The surface that this binder covers is a largely hydrophobic stretch of β-strands, flanked by helices and loops, on an ATP-dependent RecQ-like DNA helicase from the coral Acropora muricata. The binder, a 64-residue miniprotein, lays a strand between target strands and sets helices on either side.

Target sequence: MADADELFDSACDHVVECFKVENLKDLQRKALKKLVIGEDVFLIQPTGSGKSLIYQSAPMVFDIVKRTTFKSIAVVISPLTSLMQDQVKFLKSIGVTAEFIGEDQQDDAAKTAVEWGDCQIVFGSPESFLSSDRWRKMLSSKVYEERLCLVAVDEAQCISHW

Starting binder: MIKKDELVSAHIKILLDLIEEEGVEDITVILNIPKLRREYPDFDEEDEKKAKKDFLEGLKEAKK

Computed backbone of the complex, before any changes:
């Protein structure tokens, strides 16, 4: 019988292929499983441990396991613009639609695409999501109410600078 | 101030404040939004207290 476990294994194989890794680390696979069965994930691991793959791949895992008819969206809160830009560049290079928002984003078409739900991964600073009426209201919009599957807060040790 | 129509941003604020208060480094927290919408439909003062408690338990468990 095909079930959620078989769909999850298929989703993990898809992630491996899409992200061009040899295999998922136990940490990554377990975290993705928790998300699809309805749990939050709390991880204390150093930079370079592969934590970013978890939230970067989660929307496609959700879509495969849940058999959605839309592309799920992840919002990622990161304190550093350079880290956001690097991740956006990487994701685009593997065919995942991603953008960052905030004062450093000068492409109005990118901001509009984010608002319309055309980006699977949206990066922004805490200030962008909490202090901007535009982006705060986007999170409550019909598009995001339907399609937002997770919010990741990453590298939170820099949050005290805000 | 937490508003029902800003449920997601309210939880982000609570989580960020808590992480700062606890001084945890190298943490990544991923909130499951379908769970959040199911568990906090009317988001009031009781739900806010529950969210803080749940987040603290998650942080505590991650330290193990």
């Amino acid at each position: 019988m095909a079930d959620a476990d078989e769909l999850f294994d298929s989703a993990c194989d898809h992630v491996v292929e899409c992200f061009k890794v040899e295999n998922l680390k136990d940490l990554q696979r377990k975290a993705l499983k928790k998300l699809v069965i309805g749990e939050d994930v709390f991880l204390i691991q150093p930079t370079g441990s592969g934590k970013s793959l978890i939230y970067q791949s989660a929307p496609m895992v959700f879509d495969i396991v849940k058999r959605t008819t839309f592309k799920s969206i992840a919002v990622v809160i990161s304190p550093l613009t350079s880290l956001m830009q690097d991740q956006v560049k990487f994701l685009k290079s593997i065919g995942v639609t991603a953008e960052f928002i905030g004062e450093d984003q000068q492409d109005d078409a990118a901001k509009t695409a984010v608002e319309w739900g055309d980006c699977q991964i949206v990066f922004g600073s805490p200030e962008s999501f909490l202090s901007s009426d535009r982006w705060r209201k986007m999170l409550s919009s019909k598009v995001y109410e339907e399609r937002l599957c997770l919010v990741a807060v990453d590298e939170a040790q820099c949050i005290s600078h805000w | 101030m937490i508003k029902k129509d800003e449920l997601v941003s309210a939880h982000i604020k609570i989580l960020l404040d808590l992480i700062e208060e606890e001084g945890v480094e190298d943490i990544t927290v991923i909130l499951n939004i379908p769970k959040l919408r199911r568990e906090y439909p009317d988001f009031d003062e009781e739900d806010e207290k529950k969210a803080k408690k749940d987040f603290l338990e998650g942080l505590k468990e991650a330290k193990k």

All structures and outcomes here are computed, and none has been confirmed by experiment. Each mutant is made from the baseline, the best design so far, and compared with it. Edited residues belong to the binder, and the partners they contact belong to the target.

The first mutant changes Asn32 to Tyr and Ile33 to Met. Asn32 hydrogen-bonds to the backbone of Leu35 and Glu39, while Ile33 lies against Leu148 through Val151. Following these edits, the binder is predicted to bind less tightly. Met33 keeps the same partners, whereas Tyr32 gives up those bonds and reaches Phe62. The contacts do not establish which change is costly, or whether it takes both.

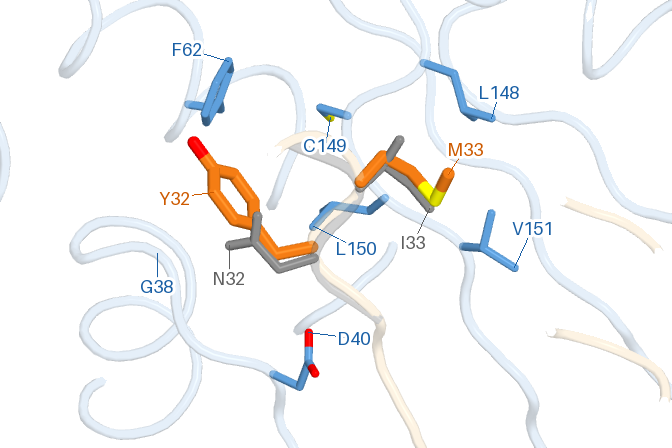
Asn32 to Tyr and Ile33 to Met near Gly38, Phe62 and Leu148 through Val151, with old side chains gray, new ones orange and target residues blue. Dashes in these pictures mark polar contacts in a single prediction; some don't hold up in repeat predictions, and the text doesn't count them.

Next come Lys13 to Val, Leu31 to Phe and Lys63 to Leu. Lys13 rests on Leu130, Leu31 pairs its backbone with Val151, and Lys63 grazes Ile44. Assessed for binding, this mutant is predicted to fall below the baseline. Phe31 and Leu63 gain contact with Val151 and Ile44 respectively, while Val13 withdraws from Leu130. An aromatic ring may be an awkward fit at 31, although no edit is isolated.

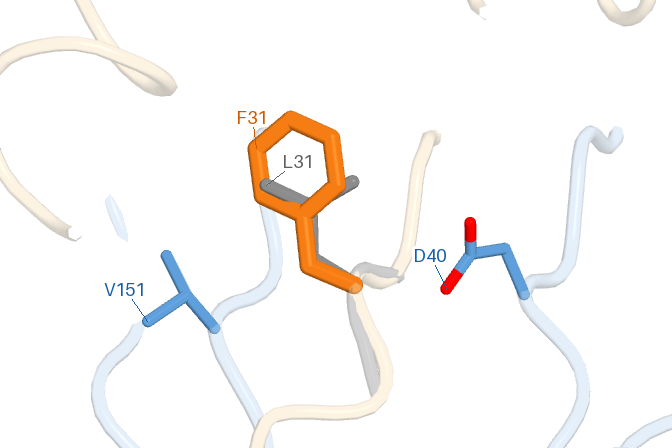
Leu31 to Phe beside Asp40 and Val151.

Another mutant combines Ser9 to Trp, Thr28 to Val and Ile30 to His. Ser9 touches Arg136, Thr28 hydrogen-bonds to Lys51 and Asp154, and Ile30 sits among Leu35, Val41, Ile54, Tyr55 and Leu150. The modelled interface becomes neither stronger nor weaker. Val28 loses the hydroxyl's bonds, while Trp9 bonds to the backbone of Phe129 and Leu130, and His30 to that of Val41. Both strand residues keep their backbone pairing, which may matter more.

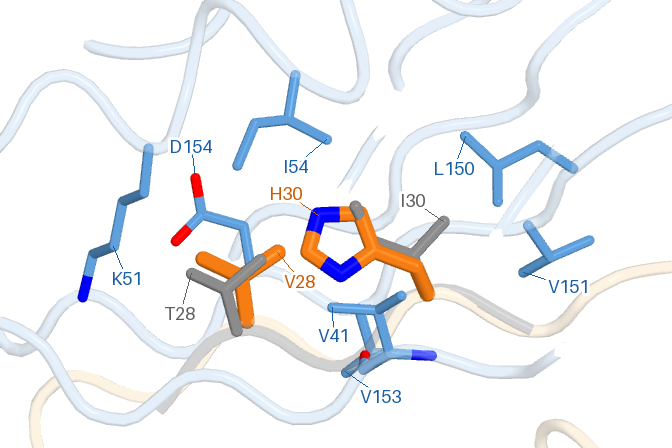
Ile30 to His and Thr28 to Val among Val41, Lys51, Ile54, Leu150 and Asp154.

Thr28 to Val is then joined by Ser9 to Ala and Asp26 to Gly. Asp26 lies against Pro46 and uses its backbone to bond with Gln45 and Lys51. Under these edits, predicted binding is essentially unaffected. Ala9 still meets Arg136, and Gly26 retains only the Lys51 bond. Valine has nearly the shape of threonine, which probably lets it fill the same space.

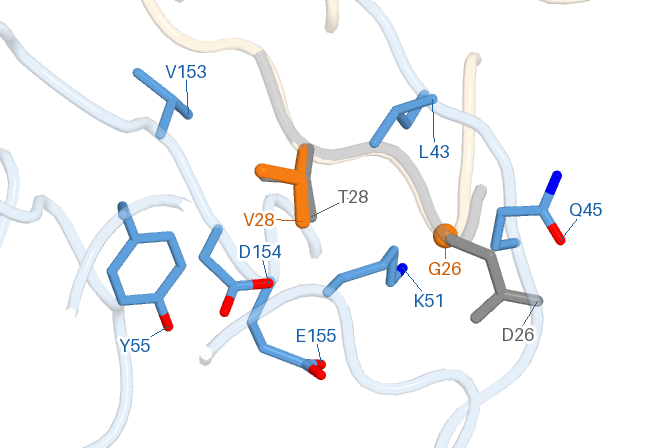
Thr28 to Val and Asp26 to Gly near Gln45, Lys51, Tyr55 and Asp154.

The same two neighbours of Lys51 now undergo Asp26 to Arg and Thr28 to Arg. In this mutant, predicted recognition of the target is poorer. Arg28 forms a salt bridge with Asp154 but brings its positive charge close to Lys51, and Arg26 loses both Lys51 and Pro46. Repulsion and crowding are the likely causes, since a salt bridge need not repay the cost of a like charge next door.

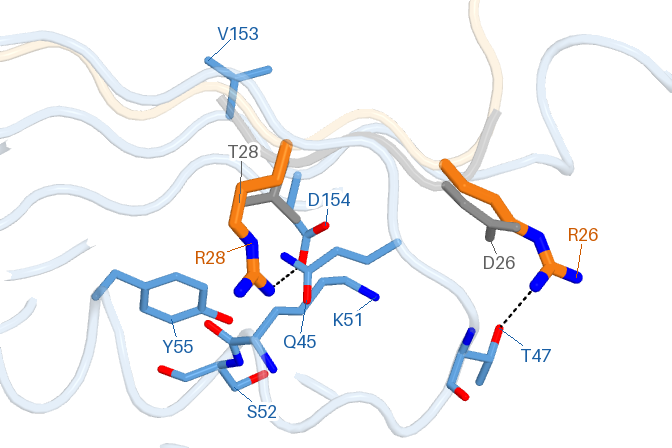
Thr28 to Arg and Asp26 to Arg near Gln45, Lys51 and Asp154.

Glu20 to Asp, Asp26 to Asn and Asn32 to Val alter a contact with Ser160, the Pro46 neighbour and the bonding partner of Leu35 and Glu39, respectively. On this prediction, the edits would make binding no different. Asp20 loses steady contact, Asn26 reproduces the aspartate's interactions, and Val32 leans on Leu35 and Gly38. The side-chain hydrogen bonds of Asn32 thus appear dispensable.

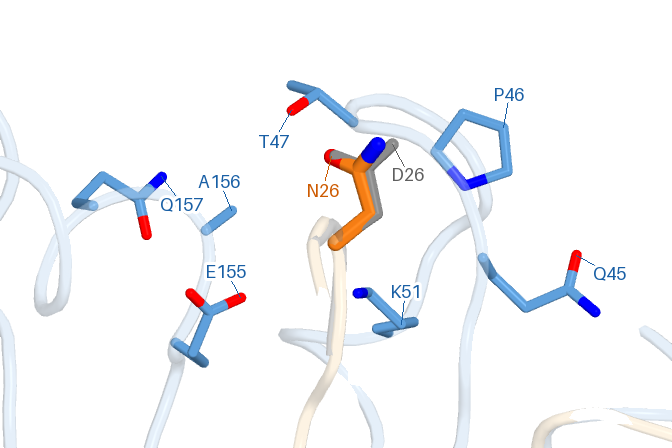
Asp26 to Asn beside Gln45, Pro46 and Lys51.

The following mutant carries Asp5 to Leu, Ser9 to Glu and Lys63 to Glu. The backbone of Asp5 bonds to Ser140, Ser9 adjoins Arg136, and Lys63 skims Ile44. The binder is expected to hold the target about as tightly as the baseline does. Glu9 forms a salt bridge with Arg136 and Glu63 meets Ile44, but Leu5 finds no steady partner. The bridge may add little because water competes for such charges.

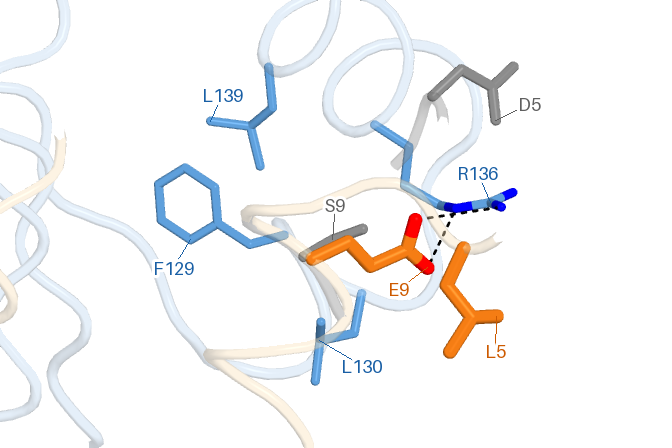
Ser9 to Glu and Asp5 to Leu near Leu130, Arg136 and Leu139.

In the binder's third helix, Leu59 to Tyr and Ala62 to Glu replace residues that cover Phe42 and, for Ala62, Ile44. This mutant is computed to bind less strongly than the baseline. Tyr59 shifts from Phe42 to Ile44, and Glu62 lies across Phe42, Leu43 and Ile44, bonding to the Ile44 backbone. A carboxylate probably suits this greasy patch poorly, though the bulkier tyrosine may share the cost.

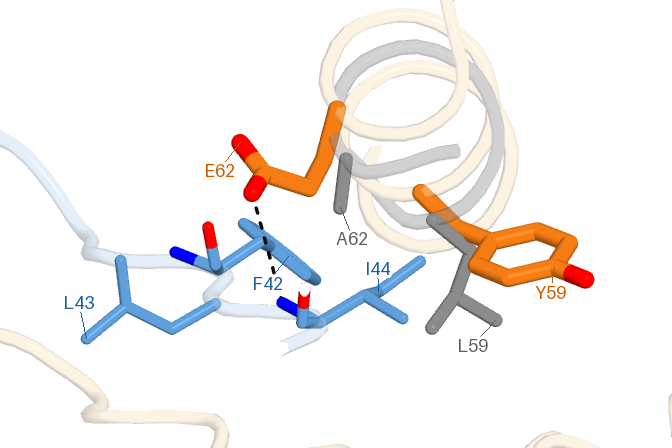
Ala62 to Glu and Leu59 to Tyr over Phe42, Leu43 and Ile44.

Thr28 to Val is now paired with Ile33 to Met, altering the hydroxyl between Lys51 and Asp154 and the side chain against Leu148 through Val151. The predicted interface is about as strong as before. Both replacements keep their neighbours and backbone bonds, although binder Pro34 loses Cys149. Methionine evidently can serve at 33, so it is unlikely to explain the first mutant's result alone.

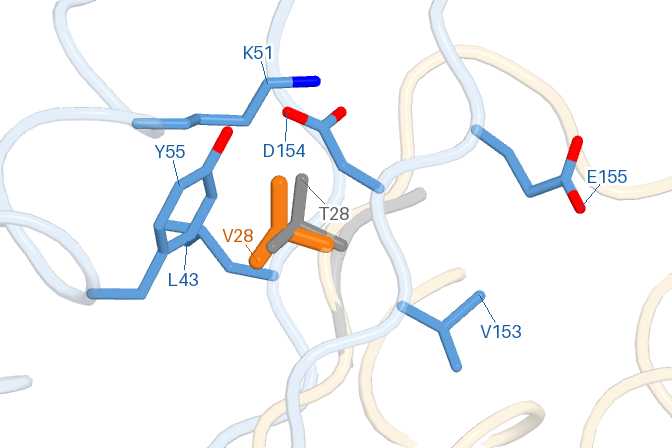
Thr28 to Val among Leu43, Lys51, Tyr55 and Asp154.

Phe55 to Leu and Gly58 to Gln concern third-helix residues that only brush Phe42. Under these edits, predicted binding is better. Gln58 lies on Phe42 and hydrogen-bonds to Asp40, while Leu55 remains marginal and binder Leu15 gains contact with Phe42. Giving position 58 a side chain plausibly covers exposed aromatic surface, though the two edits cannot be separated. Both are carried into the new baseline.

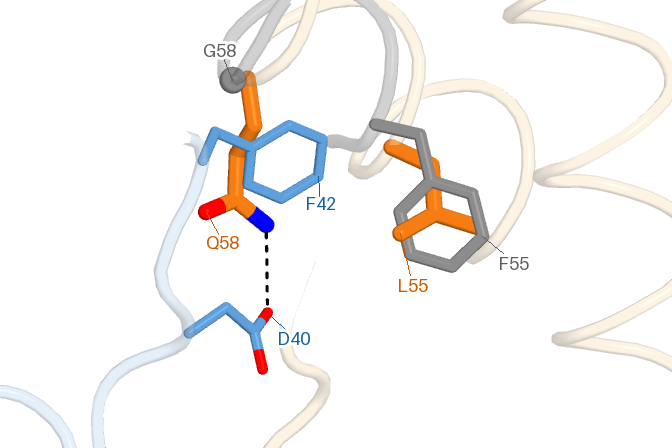
Gly58 to Gln and Phe55 to Leu beside Asp40 and Phe42.

Val8 to Ile, Thr28 to Val and Gln58 to Lys follow. Val8 touches Leu139 and Leu148, Thr28 still bonds to Lys51 and Asp154, and Gln58 spans Asp40 and Phe42. Modelled recognition of the target remains intact. Ile8 keeps only Leu139, Val28 again occupies the threonine's place, and Lys58 makes a salt bridge with Asp40. Lysine also covers Phe42, which may make it equivalent to glutamine.

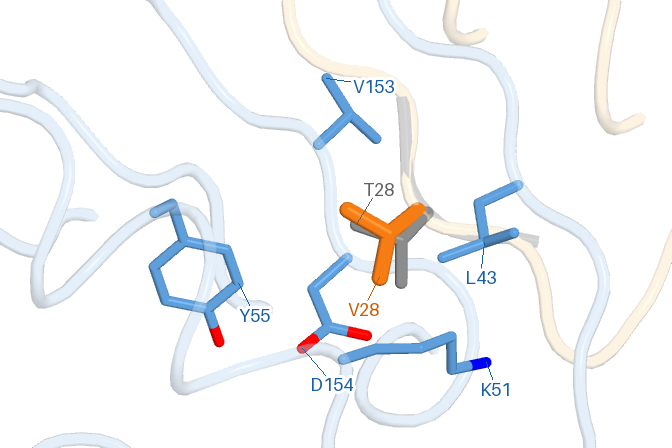
Thr28 to Val near Lys51, Tyr55, Val153 and Asp154.

The next edits are Asp17 to Asn, Glu25 to Asp and Asp26 to Ser, where the old residues graze Trp162, touch Gln157 and adjoin Pro46, respectively. On this prediction, binding would be much the same. Asn17 bonds to the Trp162 backbone, Asp25 retreats from Gln157, and Ser26 leaves Pro46 but keeps its backbone bonds. These small exchanges at the rim may simply balance.

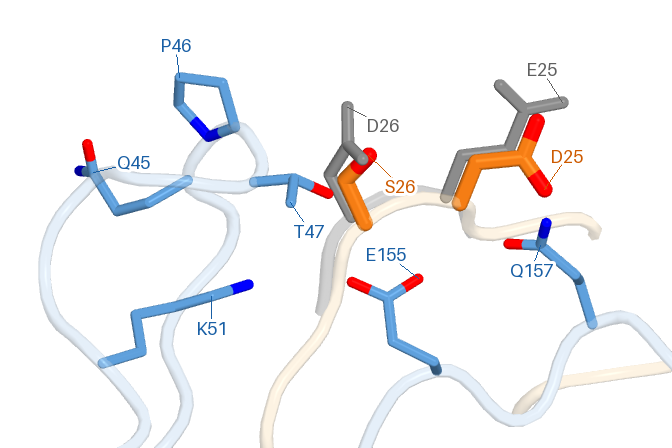
Asp26 to Ser and Glu25 to Asp near Gln45, Pro46, Lys51 and Gln157.

Asp5 to Asn and Leu31 to Glu change a residue touching Ser140 and the strand residue paired with Val151. Following these edits, the binder is expected to bind less tightly. Asn5 stays on Ser140 and Glu31 keeps the backbone pairing, so their direct contacts explain little. A carboxylate near hydrophobic Val151 and acidic Asp40 may be unfavorable. Both mutants that replace Leu31 fare worse, which suggests that its side chain matters.

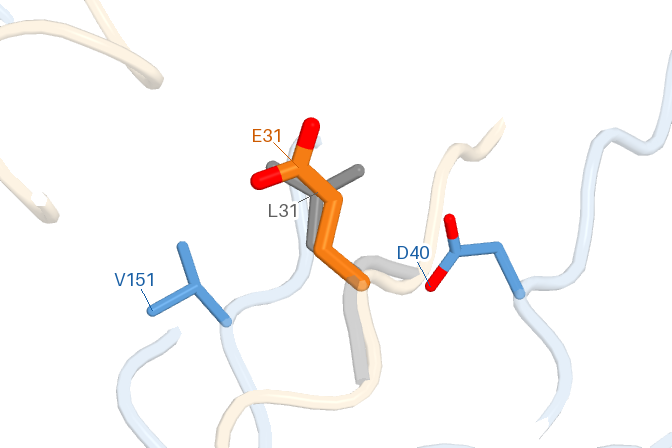
Leu31 to Glu beside Asp40 and Val151.

Ile19 to Met, Ile27 to Leu and Lys63 to Arg are chemically conservative. Ile19 touches Ala156, Ile27 rests on Ile44, and Lys63 just reaches that same residue. When binding is assessed, the mutant is predicted to match the baseline. Met19 extends to Val153 and Arg63 settles on Ile44, while Leu27 leaves Ile44 and bonds through its backbone to Glu155. Contact seems to be redistributed without net gain.

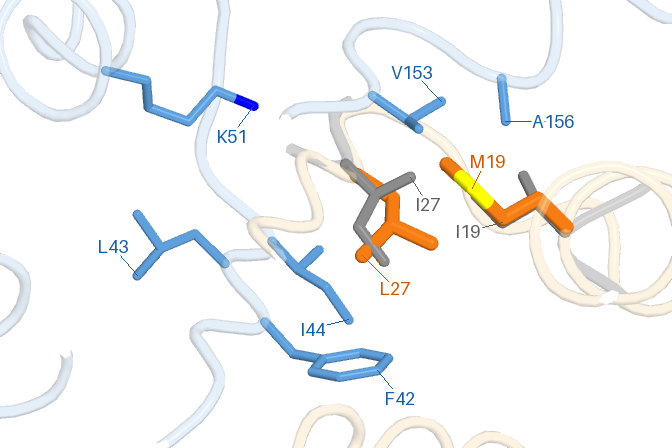
Ile27 to Leu and Ile19 to Met near Ile44, Val153 and Ala156.

Another mutant makes the edits Leu15 to Val, Glu20 to Arg and Pro34 to Phe. Leu15 touches Phe42 and Val153, Glu20 grazes Ser160, and Pro34 meets Cys149. The computed interface grows neither stronger nor weaker. Val15 keeps only Val153, Arg20 brushes Trp162, and Phe34 adds Phe62 and Lys66. The ring's extra reach may offset the smaller valine, or neither may matter much.

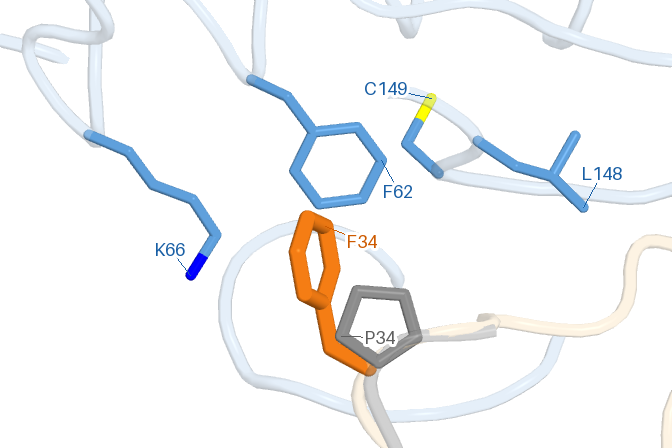
Pro34 to Phe near Phe62, Lys66 and Cys149.

Val8 to Ile, Lys13 to Glu and Leu16 to Ile all lie in the binder's first helix. Val8 meets Leu139 and Leu148, Lys13 meets Leu130 and Trp162, and Leu16 meets Pro126, Ile159 and Trp162. Predicted binding is largely unaffected. Ile8 keeps its partners, Ile16 loses Ile159, and Glu13 makes only glancing contact with Leu130. This face seems to accept similar aliphatic shapes and to depend little on Lys13.

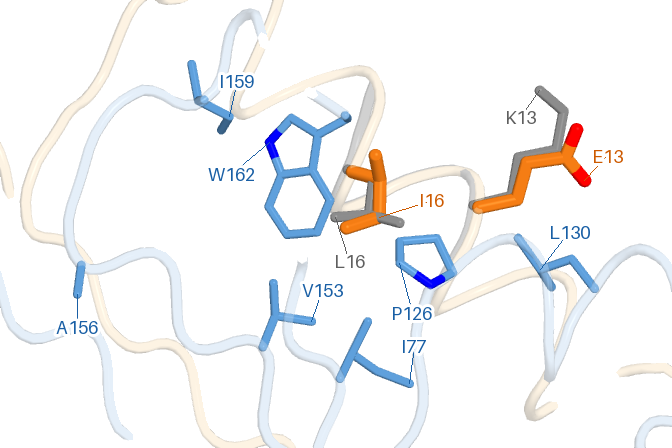
Leu16 to Ile and Lys13 to Glu near Pro126, Leu130, Ile159 and Trp162.

Lys4 to Gln, Ser9 to Ala and Leu59 to Ile come next. Lys4 has no steady partner, Ser9 skims Phe129, Leu130 and Arg136, and Leu59 covers Phe42. In this mutant, predicted recognition is better. Gln4 hydrogen-bonds to the backbone of Leu139 and Tyr144, bonds through its own backbone to Ser140, and touches Glu145 and Leu148. Binder Asp5 gains a salt bridge with Arg136, while Ala9 and Ile59 keep the old partners. Anchoring the start of the helix is the likeliest reason, though Gln4 is never tested alone. All three edits enter the baseline.

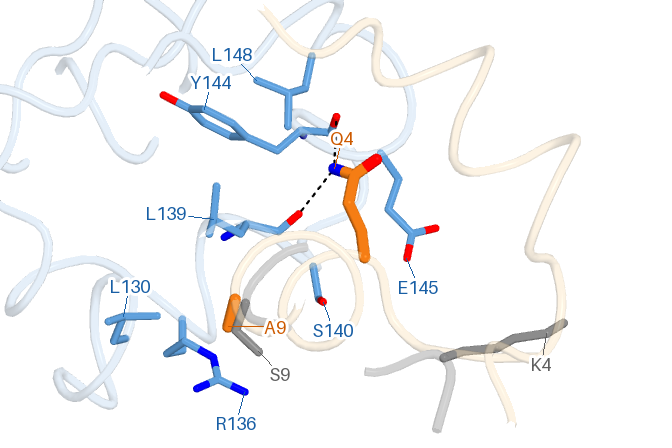
Lys4 to Gln and Ser9 to Ala near Arg136, Leu139, Ser140 and Tyr144, with the old binder laid onto the new pose.

Asn32 to Tyr returns, accompanied by Gln58 to Phe. Asn32 still bonds to Leu35 and Glu39, whereas Gln58 now rests on Phe42 without bonding to Asp40. On this prediction, the pair would leave binding about the same. Tyr32 again trades its side-chain bonds for Phe62, and Phe58 stays on Phe42. The effect of tyrosine at 32 therefore seems to depend on the rest of the design.

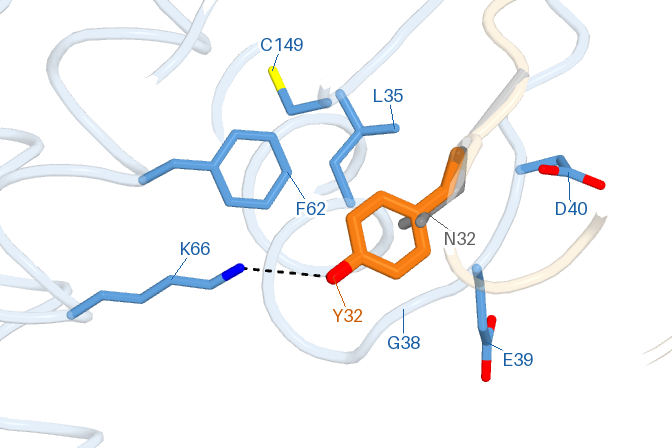
Asn32 to Tyr near Leu35, Gly38, Glu39 and Phe62.

Thr28 to Val and Gln58 to Met replace the polar groups beside Lys51 and Asp154 and above Phe42. The binder is predicted to bind as tightly as the baseline. Val28 keeps its packing and backbone bond, and Met58 covers Phe42. At both sites, filling the space appears to count for more than hydrogen bonding by the side chain.

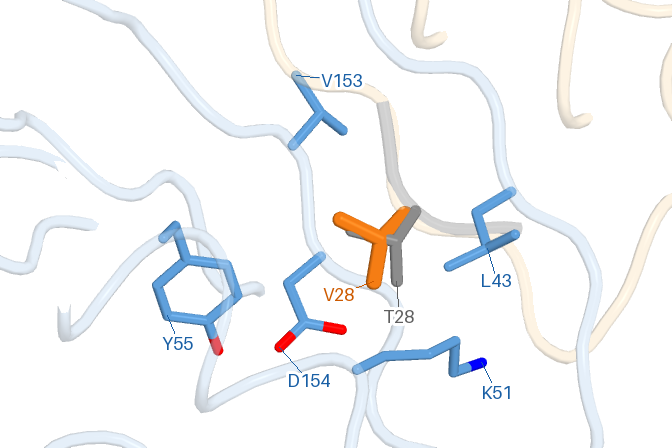
Thr28 to Val beside Leu43, Lys51, Tyr55 and Asp154.

The best design overall carries Lys4 to Gln, Ser9 to Ala, Phe55 to Leu, Gly58 to Gln and Leu59 to Ile. It is predicted to bind better than the starting binder, and its interface is modelled with confidence.

Final binder: MIKQDELVAAHIKILLDLIEEEGVEDITVILNIPKLRREYPDFDEEDEKKAKKDLLEQIKEAKK

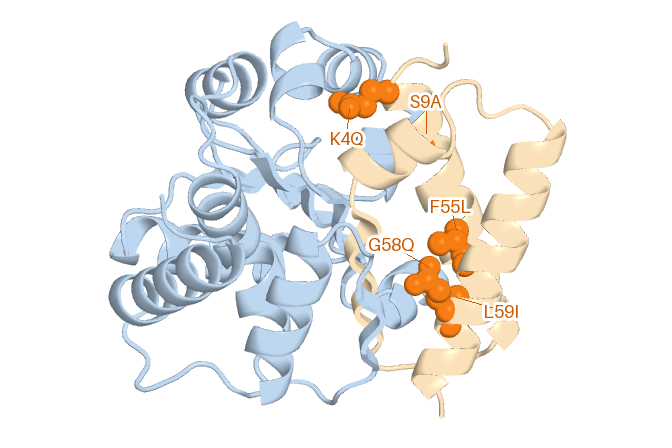
The whole final complex, with the target pale blue, the binder pale orange and side chains that differ from the start as orange spheres.

The predictions favor a binder whose strand, with the residues just beyond it, pairs backbone to backbone with Val41, Leu43 and Gln45 on one side and Cys149, Val151 and Val153 on the other. They favor compact threonine or valine at binder position 28, leucine at 31, and hydrophobic packing at 33. Position 30 fills a hydrophobic pocket with isoleucine, though histidine is tolerated. The first helix presents aliphatic residues at 8, 12, 15, 16 and 19, and appears to profit from a glutamine at 4 that reaches the target backbone. Over the target's Phe42, the models favor a substantial side chain at 58, polar or not, with leucine or isoleucine at 59 and alanine at 62.

Binder positions 9, 20 and 63 accept varied chemistry, and added salt bridges bring no clear predicted gain. The features to avoid, each inferred from combined edits, are arginines at 26 and 28 beside the target's Lys51, an aromatic or acidic residue at 31, tyrosine at 32 together with methionine at 33, and tyrosine at 59 with glutamate at 62 over the target's Phe42 and Ile44.